The target is the histidine utilization repressor of Alphaproteobacteria, a transcriptional regulator of histidine breakdown.

Target sequence: MKRSNAPKAPLKWDASDNDGSPLYAGVKQMILDRIQSGEWPPKHRVPSENELVAELGVSKMTANRALRELASEGELVRIQGVGSFVAERKGYSELFEVRNIAEEIDERGHTHQASVVVLAQETAAPDVADALGLPIGAPVFHSLIVHSENGVPVQIEDRFVNPEAAPGYLEQDFTAQTPNAYLTAEAPLSGSEHIVEAAMPQPWECKLLVILRTEPCLLIRRRTWSSKRAVSFARLVYPGNRYRLESRNGKMSDE

The starting design is a minibinder of 64 residues: MEFKLVKKQKNGKEKVFVEFYTKGNHELILFSDLTEDTMVAVARRFLDEKEIEEFKKFVKREKS

Computed backbone of the complex, before any changes:
Amino acid sequence: MKRSNAPKAPLKWDASDNDGSPLYAGVKQMILDRIQSGEWPPKHRVPSENELVAELGVSKMTANRALRELASEGELVRIQGVGSFVAERKGYSELFEVRNIAEEIDERGHTHQASVVVLAQETAAPDVADALGLPIGAPVFHSLIVHSENGVPVQIEDRFVNPEAAPGYLEQDFTAQTPNAYLTAEAPLSGSEHIVEAAMPQPWECKLLVILRTEPCLLIRRRTWSSKRAVSFARLVYPGNRYRLESRNGKMSDE
Amino acid sequence: MEFKLVKKQKNGKEKVFVEFYTKGNHELILFSDLTEDTMVAVARRFLDEKEIEEFKKFVKREKS
């Protein structure tokens, strides 16, 4: 029995129709959604390249790239000659950790100050909704905080919080403790994701950090979750000449 | 659109915010420690061009 005319019409992975997103990214997301939902549990065999082509109507190169990238990202395990399988996810140990800025400053023997510039309840825009696993338009808490070291601004913390994870968020005094410290106590974290970029500052960032539009910044986007509930999504902006991110692995034997 | 000053007292310190509502959002922007220019730059994240002109007038009036 053939299924040549099966309804594959919904699969139209034309880059122009997808706002310029690569087709392989859509295939990756489809696979991730099934892993995330539990439809494909750990050790589940993921469809082969040929099966993905038949089901989704994408090219073999597109399917191959999606599978390769998921494997390199640790979501799949490829066993040559056998197939690709959903990886068994354990709590990841991050190779670097974006720490509480107040603790970093204190460890340097310097004085931390925080200025709470915005504290708000908002409706989730699409990117915030996606990061927090909430419907577009759902309530979210928003804080915008400038952290200073010896009176010099070193970080903007632009954070969105799931109200169910921390219902008392808007009532906290974040000049006395950081949102990170509060959220860790309220919602024990099981994981985090960090995306690090170089970025040029927006005008409002320049005003808050006291920098020029020509001074590059380190941008860290951080998403955190507990027990499979997203807790927060933050944009952390640092003047590039006032901060650096370090990671060390291993032990130096000469000391 | 209506802007008003609200006072928040934390750890014995009083801070003043500009409160406003826009499209289901309830915003508080720090007033007491920021310059007008900085407040306007932050407010542009939330307000369109007409609203920002109203915001500027409010802030200028309240800081005088």
């Amino acid at each position: 029995m053939k299924r040549s005319n099966a309804p594959k019409a919904p699969l139209k992975w034309d880059a122009s129709d997808n706002d310029g997103s690569p087709l392989y990214a859509g295939v990756k997301q489809m696979i991730l959604d099934r892993i995330q939902s539990g439809e494909w549990p750990p050790k589940h065999r993921v469809p082969s390249e040929n099966e993905l082509v038949a089901e989704l109507g994408v090219s073999k190169m597109t399917a191959n790239r999606a599978l390769r990238e998921l494997a390199s990202e640790g979501e799949l395990v490829r066993i040559q000659g056998v197939g690709s399988f959903v990886a068994e996810r354990k709590g990841y140990s991050e190779l670097f950790e974006v720490r509480n800025i107040a603790e970093e400053i204190d460890e340097r023997g310097h004085t931390h100050q925080a200025s709470v510039v915005v504290l708000a309840q908002e409706t989730a825009a699409p990117d915030v909704a996606d990061a927090l696993g909430l419907p577009i338009g759902a309530p979210v808490f928003h804080s915008l905080i400038v952290h200073s070291e010896n009176g010099v601004p070193v970080q903007i913390e632009d954070r969105f919080v799931n109200p169910e994870a921390a219902p008392g968020y808007l009532e906290q005094d974040f000049t006395a403790q950081t949102p990170n410290a509060y959220l860790t106590a309220e919602a024990p974290l099981s994981g985090s994701e960090h995306i690090v970029e170089a970025a040029m500052p927006q005008p409002w960032e320049c005003k808050l950090l006291v920098i020029l539009r020509t001074e590059p910044c380190l941008l860290i986007r951080r998403r955190t979750w507990s027990s499979k509930r997203a807790v927060s999504f933050a944009r952390l902006v640092y003047p590039g000449n006032r901060y650096r991110l370090e990671s060390r692995n291993g032990k130096m034997s000469d000391e | 659109m209506e802007f008003k000053l609200v006072k928040k007292q934390k750890n014995g310190k009083e801070k003043v915010f500009v409160e406003f509502y826009t499209k289901g959002n309830h915003e508080l922007i720090l007033f007491s420690d920021l310059t007008e220019d900085t407040m306007v730059a932050v407010a542009r994240r939330f307000l369109d061009e007409k609203e920002i002109e109203e915001f500027k007038k409010f802030v200028k009036r309240e800081k005088s």

The site centres on a target strand running from Ser115 to Thr123, hydrophobic in its middle and polar at its far end. Around it lie His142, Leu144 and Asp158 on other strands, Leu170 and the loop from Asp173 to Thr175, and a helix bearing Trp204, Lys207 and Leu208. In the starting design, the binder's third strand pairs with the central target strand, its helix reaches across to Trp204, and its first strand approaches the loop.

All structures and binding outcomes described here are computed, and none has been measured. Each mutant is built on and compared with the reference, meaning the best design so far, which is initially the starting design. Substitutions are always in the binder.

## Mutant 1: Arg45Pro

Arg45, in the binder's helix, forms a salt bridge with target Asp158 and rests against target Trp204. With proline in its place, predicted affinity falls sharply, and no reliable complex is obtained. Proline has neither the charge nor the reach of arginine, and it probably also distorts the helix.

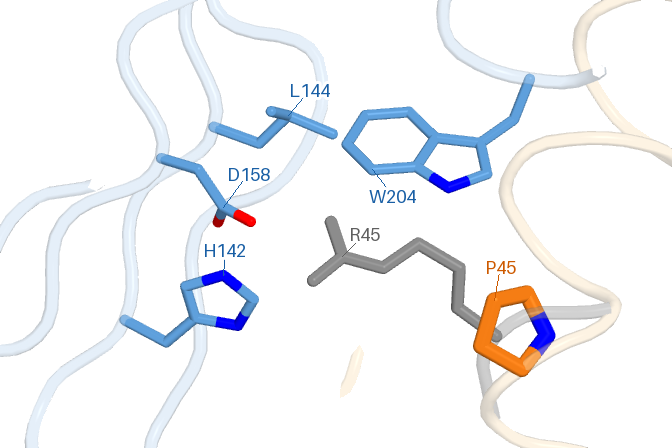
Arg45Pro overlaid on the reference pose, with the old side chain in gray, the new one in orange, and target His142, Leu144, Asp158 and Trp204 in blue. In every panel, a dashed line is a polar contact in that particular model; the text counts only contacts that most of the models share.

## Mutant 2: Ile29Pro+Leu30Pro

Both positions lie in the binder's third strand. Ile29 only grazes target Val117 and Val118, whereas Leu30 lies against Val117 and shares a backbone hydrogen bond with it. The pair is predicted to be strongly deleterious, and the binder cannot be placed with confidence. Proline lacks an amide hydrogen and fits poorly in a sheet, so consecutive prolines likely disrupt the strand pairing.

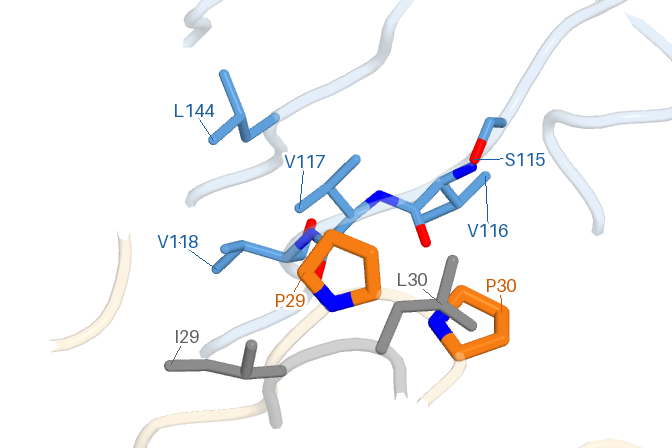
Ile29Pro+Leu30Pro overlaid on the reference pose, beside target Ser115 to Val118 and Leu144.

## Mutant 3: Lys10Leu+His26Lys

Lys10, in the first strand, hydrogen-bonds to the backbone of target Glu171 and contacts Asp173. His26, in the third strand, pairs with the backbone of target Gln121. Predicted affinity falls when both are replaced.

Leu10 sits against target Asp173 and Thr175, while Lys26 makes only marginal contact with Ala120 and Gln121. Binder Asn25 and Leu28 also lose their hydrogen bonds to the target backbone. This loosening of the third strand seems to outweigh new contacts from binder Asn11 and Thr38, although neither substitution can be blamed individually.

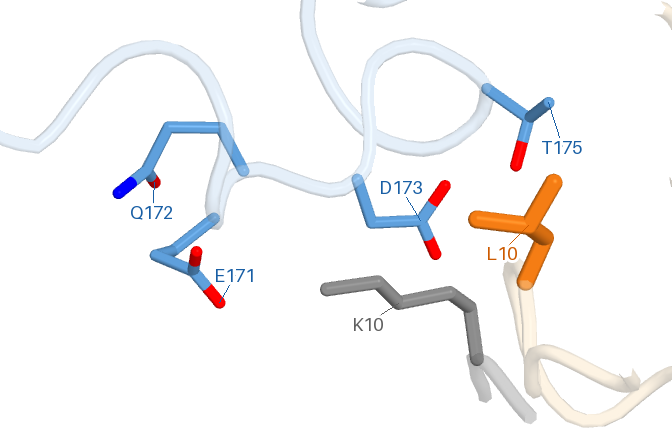
Lys10Leu beside target Glu171, Gln172, Asp173 and Thr175.

## Mutant 4: Glu27Gln+Leu34Val

Glu27, in the third strand, lies against the like-charged target Glu122, and the loop residue Leu34 brushes target Val117. The combination causes a large fall in predicted affinity and leaves no dependable binding pose. Removing a repulsion would be expected to help, and Leu34 is peripheral, so the contacts do not explain this result.

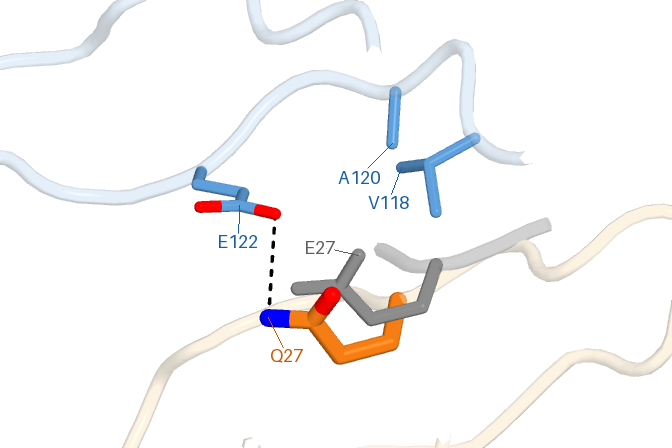
Glu27Gln with target Val118, Ala120 and Glu122.

## Mutant 5: Arg45Glu

This substitution reverses the charge of the helix residue that meets target Asp158 and Trp204. It is predicted to be severely deleterious, with no credible complex. Glutamate suits a helix, so backbone distortion is an unlikely cause here. Taken with Arg45Pro, the result suggests that the arginine side chain itself matters, and an acid in its place may also repel Asp158.

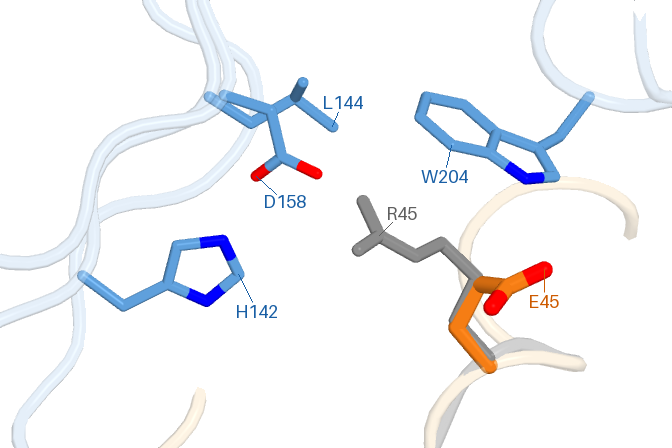
Arg45Glu overlaid on the reference pose, near target His142, Leu144, Asp158 and Trp204.

## Mutant 6: Phe17Trp+Phe46Tyr

Phe17, in the second strand, scarcely reaches target Val116 and Val117. Phe46, in the helix, rests on target Val118 and His142. Predicted affinity rises, and this mutant becomes the reference.

The larger Trp17 now packs against both Val116 and Val117, and Tyr46 hydrogen-bonds to target Glu122 and His142. Better hydrophobic coverage, the added hydroxyl or both could account for the gain. Binder Lys10 also shifts, leaving the backbone of target Glu171 and touching Leu119, while the backbone bond between binder Leu28 and target Leu119 is lost.

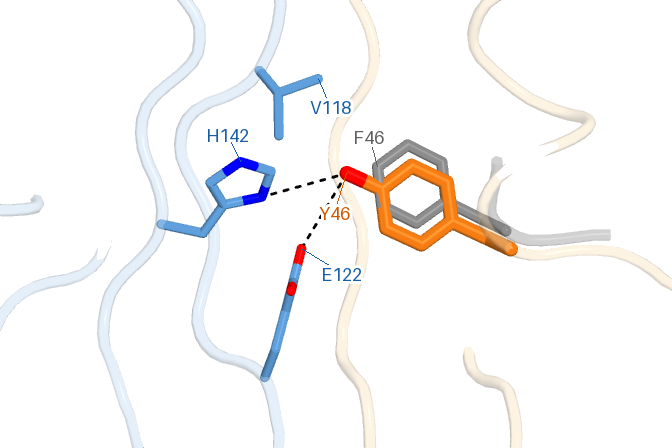
Phe46Tyr with target Val118, Glu122 and His142.

## Mutant 7: Ala41Ile

Ala41 sits where the binder's helix meets the ring of target Trp204. With isoleucine here, predicted affinity falls steeply and the binding mode becomes uncertain. A side chain that branches so close to the backbone probably cannot fit the space occupied by alanine's methyl group.

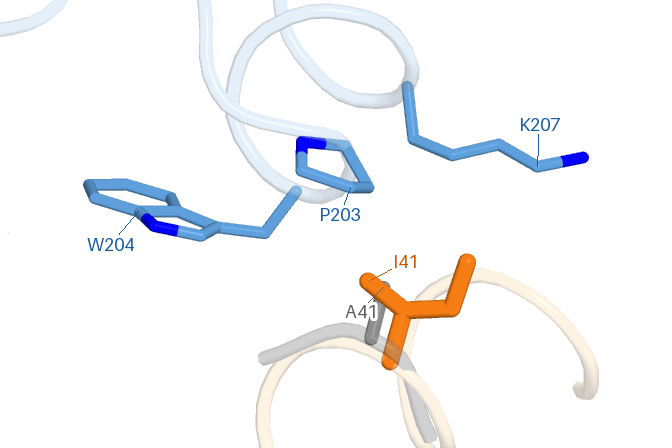
Ala41Ile facing target Pro203, Trp204 and Lys207.

## Mutant 8: Ile29Glu+Ala41Ser

Polar residues replace Ile29, which lightly touches target Val117 and Val118, and Ala41, which contacts target Trp204. Together they are predicted to be highly deleterious, and no well-defined complex results. Glutamate may place a charge in nonpolar surroundings or unsettle the binder's fold, and serine may suit the helix and the aromatic surface less well than alanine. Their effects cannot be separated.

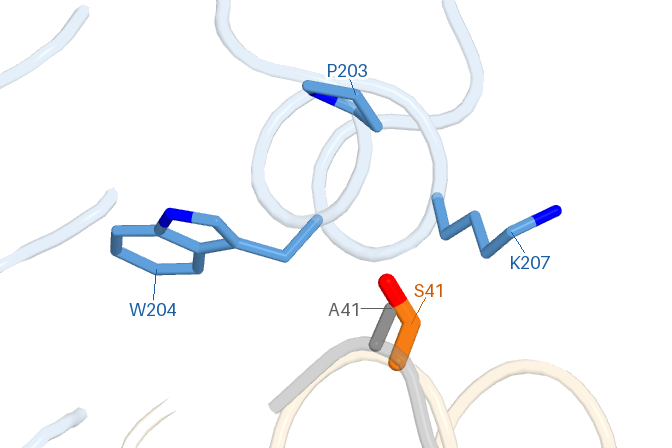
Ala41Ser facing target Pro203, Trp204 and Lys207.

## Mutant 9: Lys10Met

In the current reference, Lys10 touches target Leu119 and hydrogen-bonds to the backbone of Leu170. Methionine produces a large rise in predicted affinity and is carried forward.

Met10 packs against target Val116 and Asp173. Nearby, binder Lys8 takes over the bond to Leu170, binder Asn11 gains a backbone hydrogen bond to Asp173, and binder Leu28 pairs with Leu119 again. A flexible, uncharged side chain plausibly lets this edge of the binder settle onto the target. Leucine did not pack on Val116 in mutant 3, but it came with His26Lys and in a different background, so the comparison is indirect.

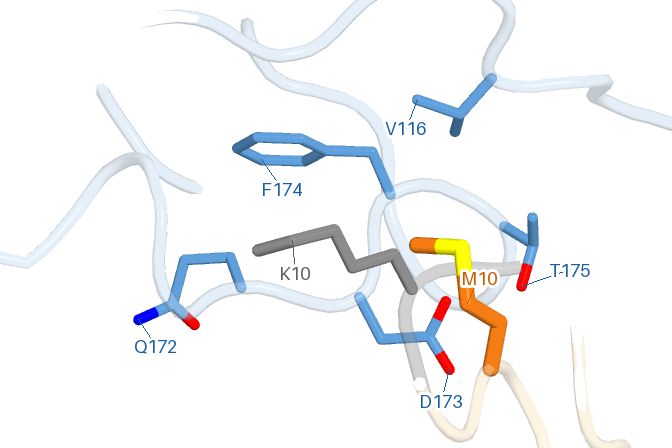
Lys10Met, with the earlier binder overlaid on the new pose, beside target Val116 and Gln172 to Thr175.

## Mutant 10: Glu27Tyr

Glu27 still holds its negative charge against target Glu122. Replacing it with tyrosine is predicted to be beneficial, and the substitution joins the reference.

Tyr27 lies across target Ala120 and Glu122 and hydrogen-bonds to the latter, although binder Lys8 loses its bond to target Leu170. The gain probably reflects the ring's packing and the hydroxyl's bond as well as relief of repulsion. Neutralizing this position was not enough in mutant 4, where Leu34Val complicates the reading.

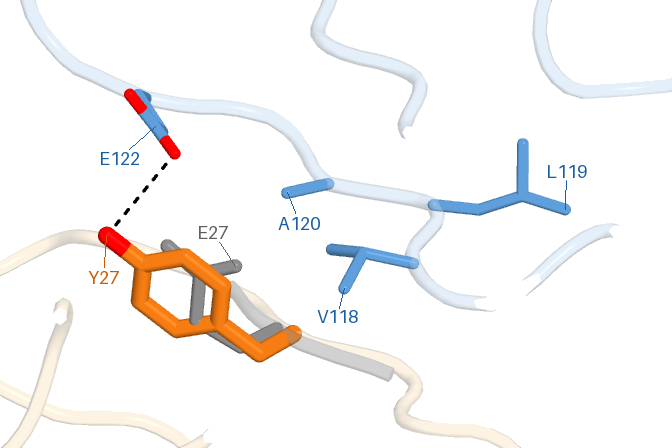
Glu27Tyr with target Val118, Leu119, Ala120 and Glu122.

## Mutant 11: Leu28Gln+Leu30Ile

These third-strand leucines pair through their backbones with target Leu119 and Val117, respectively, and each also packs against its partner. The double substitution is predicted to be neutral, so the reference is retained.

Both backbone bonds persist. Ile30 keeps the packing on Val117, while Gln28 gives up that on Leu119, which binder Trp17 now contacts. The two positions appear to contribute mainly through the main chain.

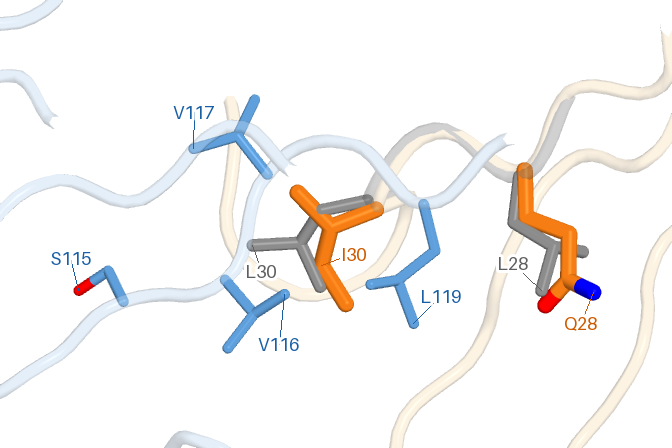
Leu28Gln+Leu30Ile along target Ser115, Val116, Val117 and Leu119.

## Mutant 12: Tyr46Trp

In the present reference, Tyr46 packs against target Val118 and His142, without the hydrogen bonds seen in mutant 6. Predicted affinity is essentially unchanged by tryptophan, which is not adopted.

Trp46 keeps the Val118 contact and exchanges packing on His142 for a hydrogen bond to target Glu122. Binder Trp17 also reaches Val118. This partly polar patch seems to accept either aromatic side chain.

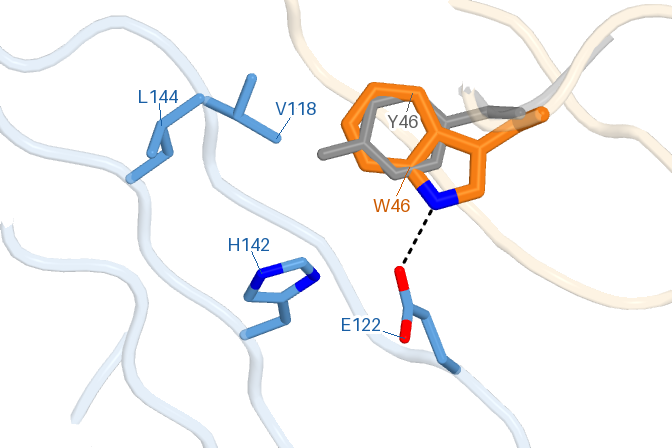
Tyr46Trp among target Val118, Glu122, His142 and Leu144.

## Mutant 13: Asn25Val

Asn25, early in the third strand, contacts target Glu122 and hydrogen-bonds to both the backbone and the side chain of Thr123. Predicted affinity falls markedly with valine.

Val25 still touches Glu122, but its side chain cannot form hydrogen bonds. The bonds from binder His26 to target Gln121 and from binder Tyr27 to Glu122 disappear as well. The asparagine amide therefore seems to anchor this end of the strand and hold its neighbours in position.

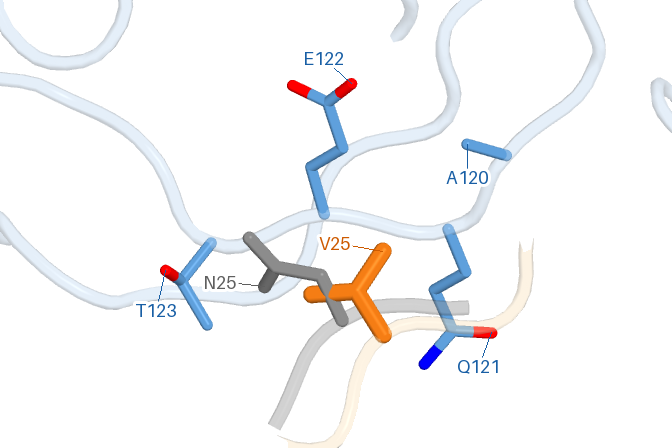
Asn25Val beside target Ala120 to Thr123.

## Mutant 14: Leu30Ile

Leu30, the strand partner of target Val117, is now changed on its own. The predicted effect is neutral, and leucine stays in the reference. Ile30 preserves the backbone bond and the packing, and binder Trp17 again touches target Leu119. This is consistent with a conservative exchange in a strand, and it implies that Leu28Gln had little effect in mutant 11.

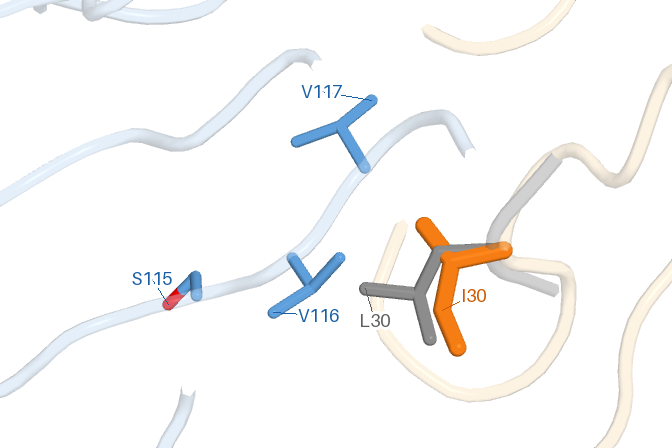
Leu30Ile with target Ser115, Val116 and Val117.

## Mutant 15: Leu30Tyr+Ala41Arg

Larger side chains replace Leu30, opposite target Val117, and Ala41, opposite target Trp204. This mutant is predicted to be deleterious.

Tyr30 maintains the interactions with Val117. Arg41 extends over target Pro203, Trp204 and Lys207, bringing its positive charge near that of the lysine. That repulsion is a plausible cost, despite a new salt bridge from binder Asp37 to Lys207, though Tyr30 may also contribute. Unlike isoleucine, arginine is unbranched near the backbone, which may explain why a defined complex survives.

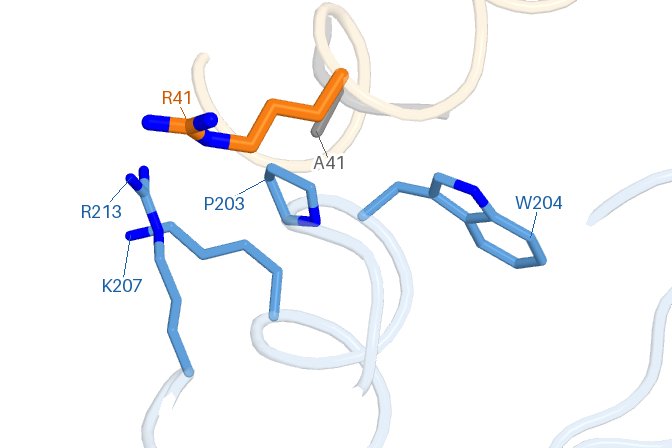
Ala41Arg near target Pro203, Trp204, Lys207 and Arg213.

## Mutant 16: Leu28Pro

Leu28 packs on target Leu119 and bonds to its backbone in the middle of the paired strands. Predicted affinity falls with proline, and the reference stands.

Pro28 loses that bond and instead touches target Val118 and Ala120. Binder His26 no longer pairs with target Gln121, and binder Tyr27 loses its Ala120 contact and its Glu122 hydrogen bond. New contacts from binder Trp17 and Leu30 to target Val116, and from Thr38 to target Leu208, apparently do not compensate. Since glutamine is tolerated here, disruption of the backbone is the likely cause.

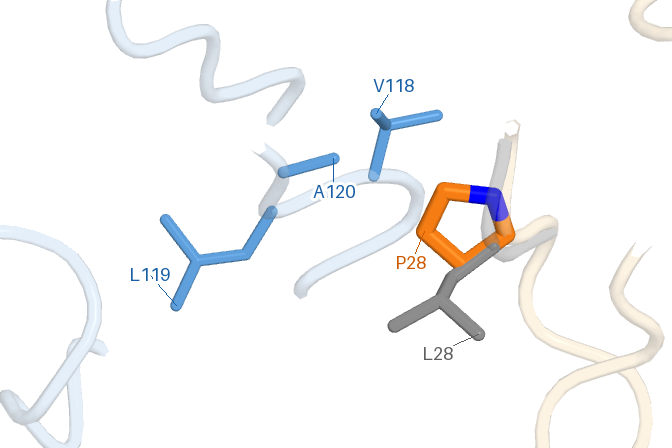
Leu28Pro, with the earlier binder overlaid on the new pose, beside target Val118, Leu119 and Ala120.

## The final design and what the target favors

The best design is mutant 10, which carries Lys10Met+Phe17Trp+Glu27Tyr+Phe46Tyr. Its predicted affinity is far above that of the starting design, and its interface is modelled with confidence.

Final sequence: MEFKLVKKQMNGKEKVWVEFYTKGNHYLILFSDLTEDTMVAVARRYLDEKEIEEFKKFVKREKS

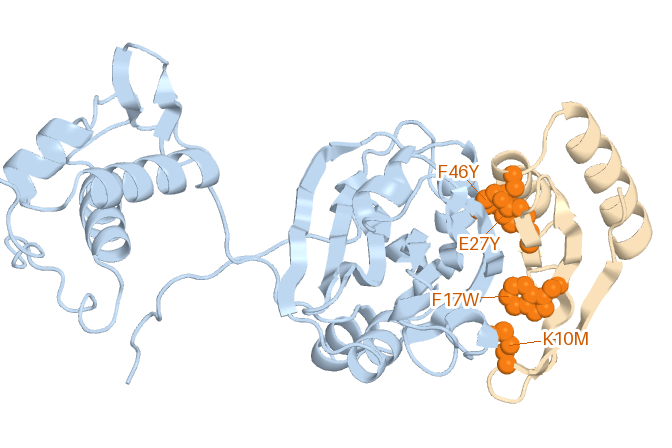
The whole final complex, with the target in pale blue, the binder in pale orange, and side chains that differ from the start as orange spheres.

The predictions favor a binder that pairs with the target's strand, using the backbones of binder positions 26, 28 and 30 against target Gln121, Leu119 and Val117. Side chains have some latitude at 28 and 30, whereas position 25 favors asparagine to hydrogen-bond with target Thr123. On the binder's helix, they favor arginine at 45 opposite target Asp158, a small alanine at 41 against Trp204, and tyrosine or tryptophan at 46 over Val118. Methionine at 10 and tyrosine at 27 each raise predicted affinity, apparently by replacing poorly placed charges with packing near target Val116 and Glu122. Tryptophan at 17 adds hydrophobic coverage, although its benefit is seen only together with Tyr46.

The predictions argue against proline in the pairing strand, proline or an acid at 45, and a nonpolar residue such as valine at 25. They also disfavor bulk at 41 and, less certainly, a charge at 29.